# Fitting an antibody Fv to the CSL4 homolog EXOS-1

The binder covers a patch of strands and adjoining loops on exosome complex component CSL4 homolog (exos-1) from *Caenorhabditis elegans*. One loop presents a leucine and an arginine side by side, while the strands mix nonpolar and charged side chains. Computation, rather than experiment, supplies every structure and binding outcome described here.

Target sequence: MLAETLVAPGDKVLDAIGEYRMGKGLYEANRRIFASVAGFVNVYGFRDKSDNLVQVIEVRRSEDQLDNELLPFHGAIVTAKVMAVGLRFAKCDIISIGDKVYKKRFSALLPKKKLRPLEPELSEPFKNFVRPNDYILAKVCEDAEIKDKFVLSIAEDELGVVLCRGRFGEPMQKVDWNTVVSTRTGKTEPRKMAKVPQKCTLPTQSVA

Starting Fv: VH: EVQLVQSGAEVKKPGESLKISCKASGYSFTSYWIGWVRQMPGKGLEWMGIIYPGDSDTNYAGKFKDQVTISADKSISTAYLQWSSLKASDTAMYYCARFYDNYYSYFDYWGQGTLVTVSS VL: DIQMTQSPSSLSASVGDRVTITCRASQDISSYLNWYQQKPGKAPKLLIYDASNLETGVPSRFSGSGSGTDFTFTISSLQPEDIATYYCQQSYETPYTFGQGTKVEIK

Here is the predicted structure of the unmutated complex.
Amino acid sequence: MLAETLVAPGDKVLDAIGEYRMGKGLYEANRRIFASVAGFVNVYGFRDKSDNLVQVIEVRRSEDQLDNELLPFHGAIVTAKVMAVGLRFAKCDIISIGDKVYKKRFSALLPKKKLRPLEPELSEPFKNFVRPNDYILAKVCEDAEIKDKFVLSIAEDELGVVLCRGRFGEPMQKVDWNTVVSTRTGKTEPRKMAKVPQKCTLPTQSVA
Amino acid sequence: EVQLVQSGAEVKKPGESLKISCKASGYSFTSYWIGWVRQMPGKGLEWMGIIYPGDSDTNYAGKFKDQVTISADKSISTAYLQWSSLKASDTAMYYCARFYDNYYSYFDYWGQGTLVTVSS
Amino acid sequence: DIQMTQSPSSLSASVGDRVTITCRASQDISSYLNWYQQKPGKAPKLLIYDASNLETGVPSRFSGSGSGTDFTFTISSLQPEDIATYYCQQSYETPYTFGQGTKVEIK
């Protein structure tokens, strides 16, 4: 039984496709069938309109089985976690869309030019807007120079930081659009806060 | 194909000015950061700072801010590291390197180094 | 600034030995850590980025692991051409600081 076999990209799954219909996560080379992604071999059947049994073989990631209903799309409002703040980009993971929490994280970039409607001055540090471990409400958009990652914007007033923690892990409270205050130290930090936060779904448990 | 060729070794006295260069070829100069890394004799690597030649945006490590100037001339695909007044403690090897900054961030191509000796 | 501490400062090992170098960050840097090799008299060379990803053309005997504050670099079977000083570098926030380096020699 090939089902539930763990495979890596490039592993041979079958010597020939045989009677199976080839599903997702597979490719054919030299009449042999290989995995194109890491995951588990899954075999399932259904009857077509003519009542013929059709068997499909595929490779599924465990995450894809749970998160495959709705991918991030251009214009979507998502909640993302800021993972790191670089020089011109924050590196983010998309966590949810609307109130639906993804099981899989989607890599995304938040360009500095997408922090405000007008591009921030060169001297303004990225960390005045977002910091690592912040959760942001963002819009999925396109960027002419970035093709292989999702691109986010928080330029609209309704978008921005919705949850952040201070340097000791303490909750931060919103003071205004540009400022949060530590519940532990009383010191303030700059952030680009969401003006009117939409209801967003945050994970109850971090995904590694 | 990507190459960073640095200017030659320098021997200077304290108080003198110096500008060393890093000429890039084989890629779009204005589309990548160029960084400078110091290595004092017998010591490790120190991140000095970087420049984005497309708009001259710079970022310096605190200990080097106001001690050196990083600049670029995009018309000749050349980055510069400059001192207005050298000190004996500036004696070191100086590397330029291209900094890839997308989802991952690292130095992927390095110049051969420029040895600067400041004798007091 | 984020401080990166490597251990050991130097080591000697025989050809074929497994070599392990550790790097500790002064704060959580997730996986944003790189490893560089510097052979004597040469410029540094990138080996590993994002803690565990091998750069193109780097032999598979090199590997990296870790996240958060503790990272490990391993040479599974030391070769004569691996004589070098190895540096970790965090790429989490500027300044992108290096560790102090680990010198690897052959006995």

Numbering runs sequentially along each chain rather than by an antibody scheme. Binder residues are marked VH or VL, and unmarked residues belong to the target.

Initially, Leu87 is surrounded by VH Trp33, VH Ile50, VH Phe99, VL Tyr96 and their neighbors. Arg88 pairs with VH Asp55 and VH Asp57, while VH Tyr103 and VL Tyr32 rest on the strands around Lys91. Each design is built from, and compared with, the best so far, called the incumbent.

## VH N102M and VL S91E

When VH N102M and VL S91E are modeled, the complex is destabilized. In CDR-H3, VH Asn102 originally grazes Phe89, Lys91 and Leu109, and in CDR-L3, VL Ser91 just reaches Lys91. The variant cannot be placed reliably, so neither change can be singled out.

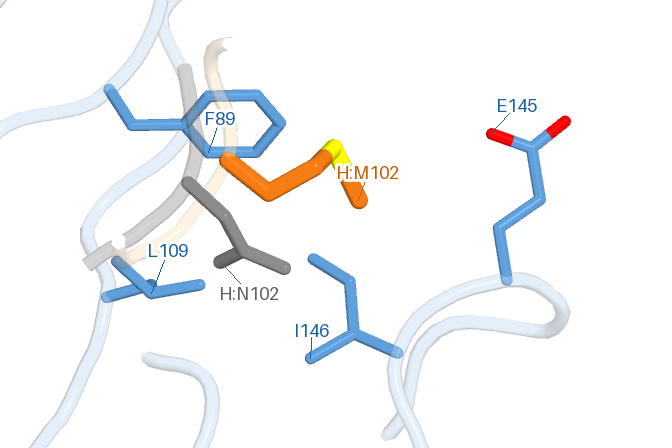
VH N102M near target Phe89, Leu109, Glu145 and Ile146, with the old side chain gray, the new one orange and target residues blue. Each close-up shows one of several predicted models, with close polar atoms joined by dashes; the discussion ignores those that don't recur across predictions.

## VH D57W, F99V and D101V

With VH D57W, F99V and D101V, predicted binding declines. VH Asp57 of CDR-H2 had paired with Arg88. Both CDR-H3 residues had touched Leu87, with VH Asp101 also hydrogen-bonding to its backbone. The new pose is uncertain, but these replacements cannot supply the two carboxylates' polar interactions, a plausible cost.

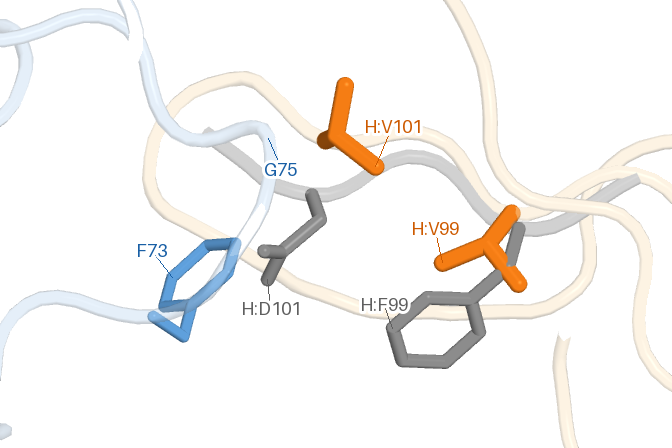
VH D101V and F99V with target Phe73 and Gly75, the old binder laid onto the new pose.

## VL D50A, N53W and T56E

Adding VL D50A, N53W and T56E is expected to make binding far tighter. None of these CDR-L2 positions holds a steady target contact before or after. Elsewhere, VH Asp101 gains packing against Phe89 and loses its hydrogen bond to the Leu87 backbone. These contacts do not explain so large a gain. All three changes pass into the new incumbent.

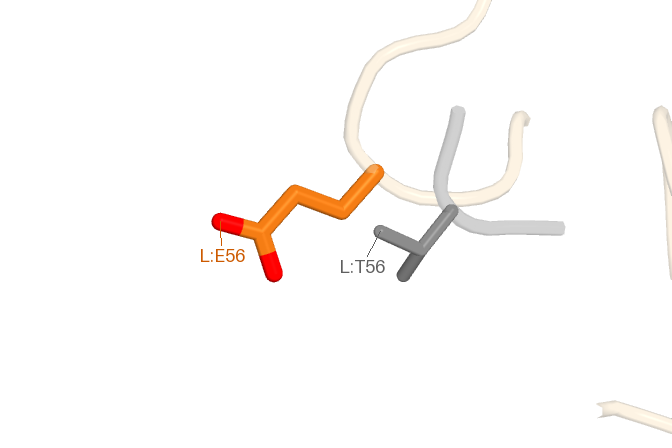
VL T56E, with no target residue near enough to draw.

## VH D101E

VH D101E is predicted to be about level with the incumbent. The aspartate touches Phe89 and forms a salt bridge with Lys91. Glutamate, one methylene longer, instead lies along Leu87, Arg88 and Phe89 and hydrogen-bonds to their backbone. The lost salt bridge, and a new approach of VH Asp55 to the like-charged Glu121, may offset those bonds. The incumbent stays.

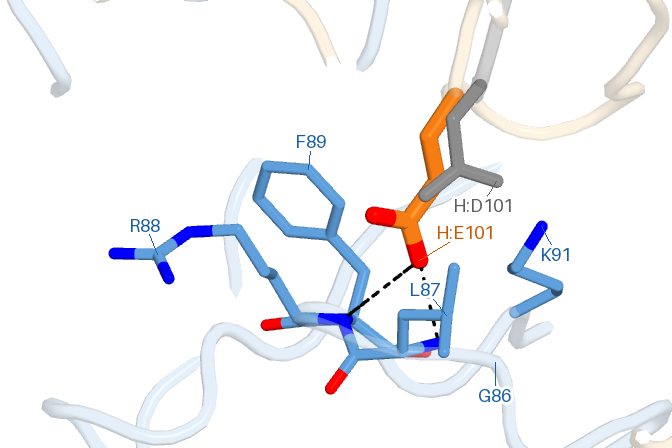
VH D101E beside target Gly86 through Phe89 and Lys91.

## VH W33N

VH W33N is a predicted setback. The CDR-H1 tryptophan lies against Leu87 and Arg88, whereas asparagine scarcely reaches them. The VH Asp57 salt bridge also disappears, as does packing by VH Phe99 on Leu87 and VH Asp101 on Phe89. New CDR-H3 contacts with Cys92 and Lys149 apparently do not compensate. The broad indole probably both covers the loop and supports neighboring contacts.

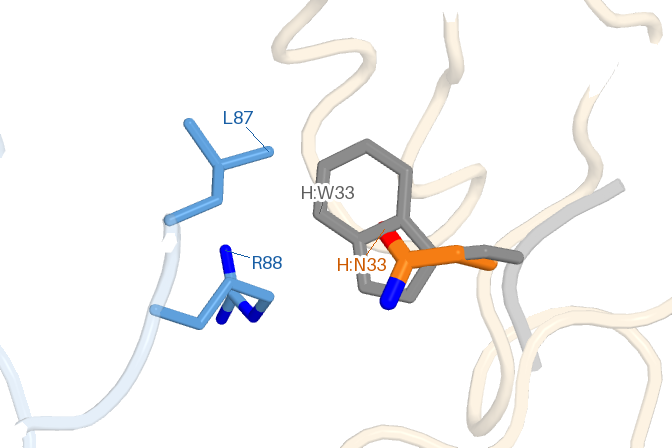
VH W33N beside target Leu87 and Arg88.

## VL A50D, W53D and E56T

For VL A50D, W53D and E56T, computed affinity is far lower than the incumbent's. Two changes restore starting residues, and the third puts another aspartate in CDR-L2. The replaced residues have no lasting target contacts, and the variant has no reliable pose. This loop seems to matter indirectly, though the mechanism is unclear.

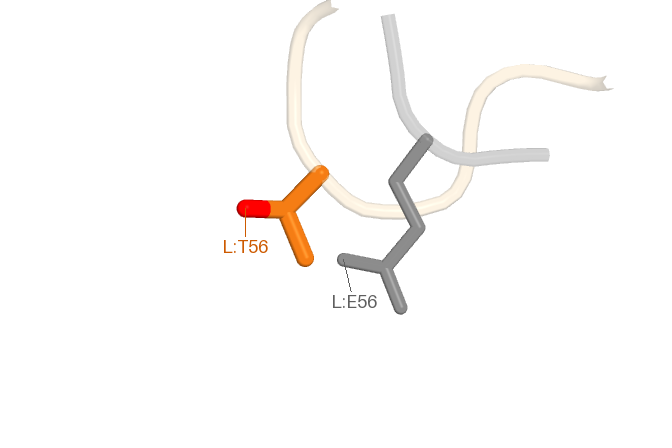
VL E56T, with no target residue within drawing range.

## VH D57E and D101E

When VH D57E and D101E are modeled together, the stability of the complex is essentially unaffected. VH Glu57 preserves the salt bridge to Arg88, suggesting that either acid serves here. VH Glu101 again gives up Lys91 for the loop, bonding to the backbone of Leu87 and Arg88. This design is not retained.

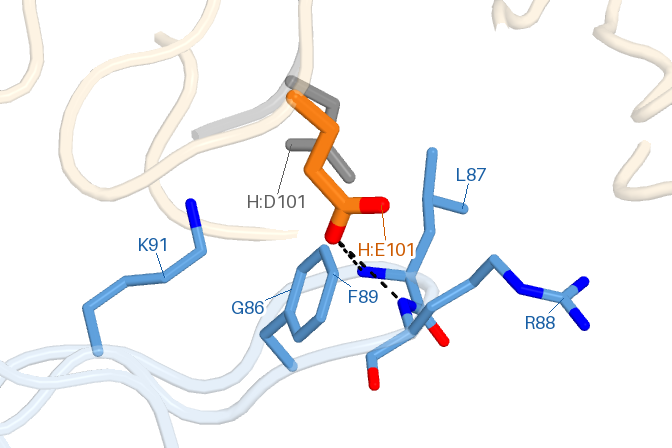
VH D101E with target Gly86, Leu87, Arg88, Phe89 and Lys91.

## VH D101E and VL W53S

Pairing VH D101E with VL W53S brings a slight improvement in predicted binding. The glutamate trades the Lys91 salt bridge for backbone hydrogen bonds and packing from Leu87 to Phe89. Neither tryptophan nor serine at VL position 53 steadily touches the target. Since VH D101E alone is neutral, the serine may tip the balance, for reasons the contacts do not reveal. Both changes carry forward.

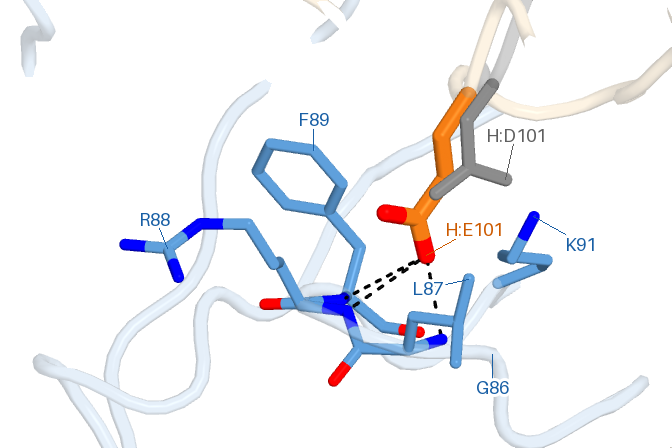
VH D101E alongside target Leu87, Arg88, Phe89 and Lys91.

## VH E101M

Introducing VH E101M is expected to make binding far weaker, and it leaves no dependable pose. Methionine has a similar reach to glutamate but lacks the carboxylate that accepts hydrogen bonds from the backbone of Leu87, Arg88 and Phe89. This isolated change suggests that nonpolar packing is insufficient here.

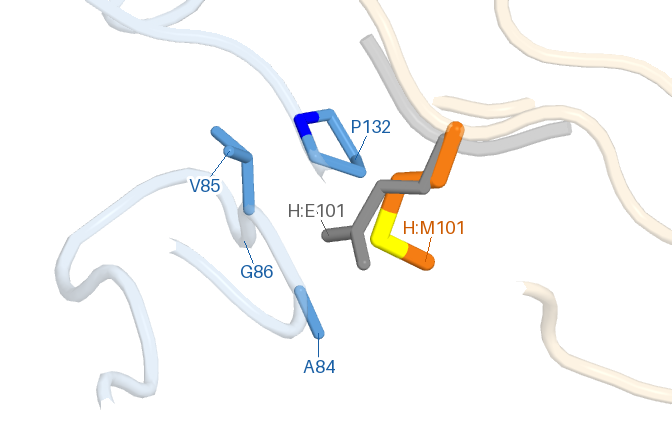
VH E101M with target Ala84, Val85, Gly86 and Pro132, the old binder laid onto the new pose.

## VL S91E

VL S91E is predicted to bind more tightly than the incumbent. The serine has no steady partner, whereas glutamate reaches Lys91 and forms a salt bridge, plausibly replacing the one VH Asp101 once supplied. A backbone hydrogen bond to Lys91 also shifts from VH Asn102 to VH Tyr103. The change is kept. Its earlier poor showing may reflect the accompanying VH N102M or the different background.

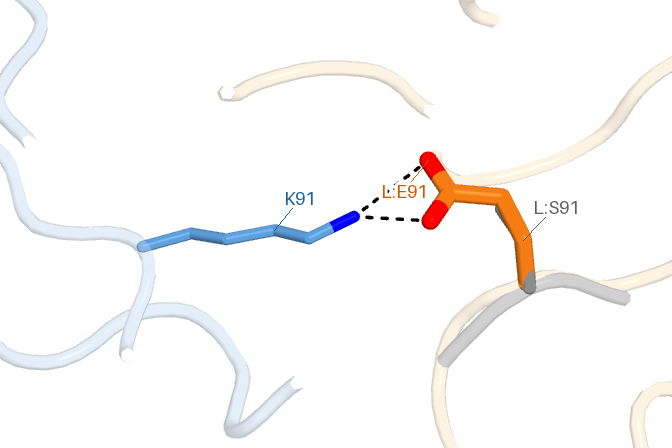
VL S91E beside target Lys91.

## VH S105D with VL E91W and T94F

Together, VH S105D, VL E91W and VL T94F are a computed setback. In CDR-H3, VH Asp105 turns a hydrogen bond with Lys91 into a salt bridge, but VL Trp91 loses one and merely brushes the lysine. VL Phe94 presses on Leu87 more than threonine did, while VH Ile50, VH Asn59 and VH Phe99 lose their packing there. Disturbing the leucine's surroundings may outweigh the added salt bridges, including those from VH Asp57 and VH Glu101.

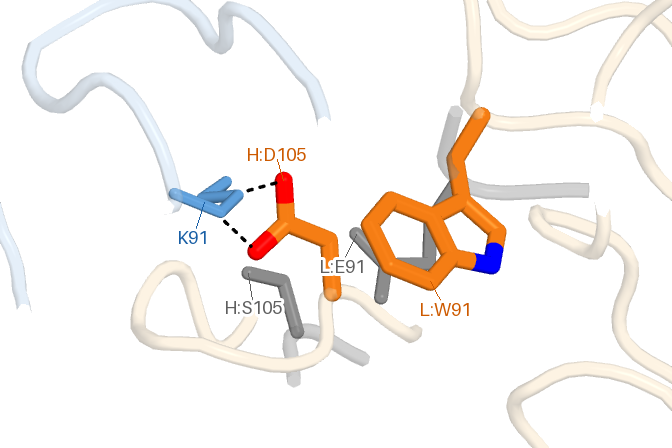
VH S105D and VL E91W around target Lys91.

## VH Y104F with VL E55Q and E56S

For VH Y104F with VL E55Q and E56S, predicted affinity is similar to the incumbent's. Either ring at VH position 104 only skims Lys91, so the hydroxyl appears dispensable. The two CDR-L2 positions remain without steady contacts. VH Asp57 regains its salt bridge with Arg88, but the incumbent stands.

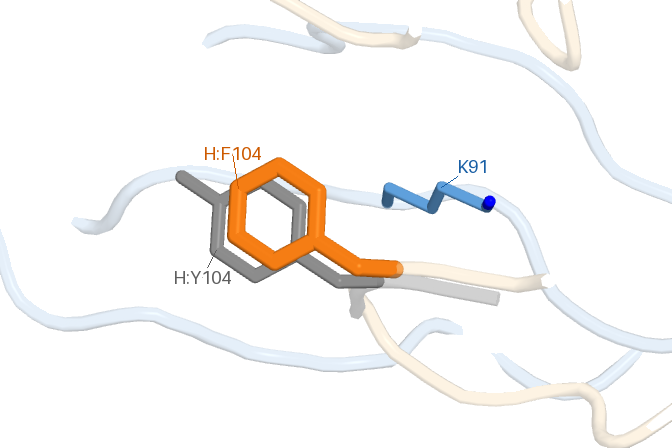
VH Y104F near target Lys91.

## VH E101Q and VL Y96L

When VH E101Q and VL Y96L are modeled, the complex is strongly destabilized. Glutamine keeps the hydrogen bond to the Arg88 backbone but loses that to Leu87. In CDR-L3, leucine fails to maintain the tyrosine's contact with Leu87, and VH Asn59 also lets go of that residue. The missing charge, the missing ring or both could be responsible.

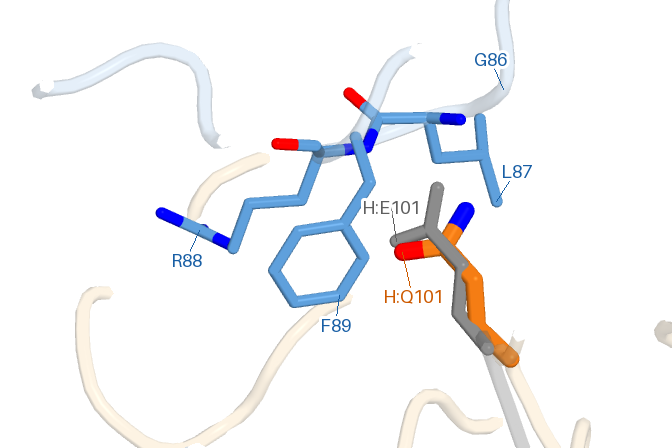
VH E101Q beside target Gly86 through Phe89.

## VL E55Q, E56S and Y96F

With VL E55Q, E56S and Y96F, binding is predicted to be slightly looser. Phenylalanine still rests against Leu87, and the CDR-L2 positions still lack steady partners. Because the same CDR-L2 changes appeared in a neutral design, the lost hydroxyl may carry a small cost, although no design isolates it.

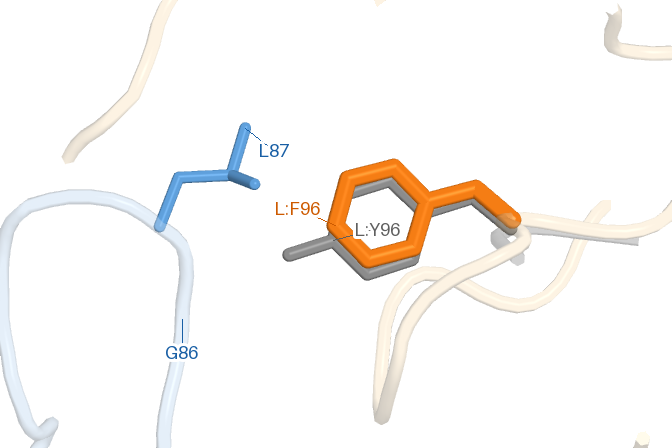
VL Y96F beside target Gly86 and Leu87.

## What the target wants from a binder

The best design carries VH D101E with VL D50A, N53S, T56E and S91E. It is predicted to bind far better than the start, with a confidently modeled interface.

Final Fv: VH: EVQLVQSGAEVKKPGESLKISCKASGYSFTSYWIGWVRQMPGKGLEWMGIIYPGDSDTNYAGKFKDQVTISADKSISTAYLQWSSLKASDTAMYYCARFYENYYSYFDYWGQGTLVTVSS VL: DIQMTQSPSSLSASVGDRVTITCRASQDISSYLNWYQQKPGKAPKLLIYAASSLEEGVPSRFSGSGSGTDFTFTISSLQPEDIATYYCQQEYETPYTFGQGTKVEIK

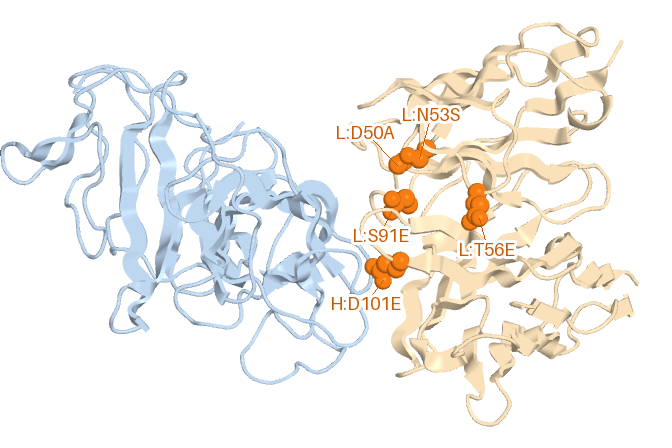
The final complex, with the target pale blue, the binder pale orange and side chains that differ from the start as orange spheres.

The predictions favor a largely aromatic enclosure for Leu87, built from VH Trp33, VH Ile50, VH Phe99 and VL Tyr96, with VH Tyr52 and acidic VH Asp55 meeting Arg88. They favor a carboxylate at VH position 101, where glutamate reaches the loop backbone, and another at VL position 91 to pair with Lys91. VH Tyr103 and VL Tyr32 cover the strands, though neither is tested by substitution.

In CDR-L2, the models prefer the combination of VL Ala50, VL Ser53 and VL Glu56, despite its lack of steady contacts, and disfavor the version with aspartates at VL positions 50 and 53. They also caution against a nonpolar side chain at VH position 101, against shrinking VH Trp33 and, less certainly, against removing rings or adding bulk around Leu87.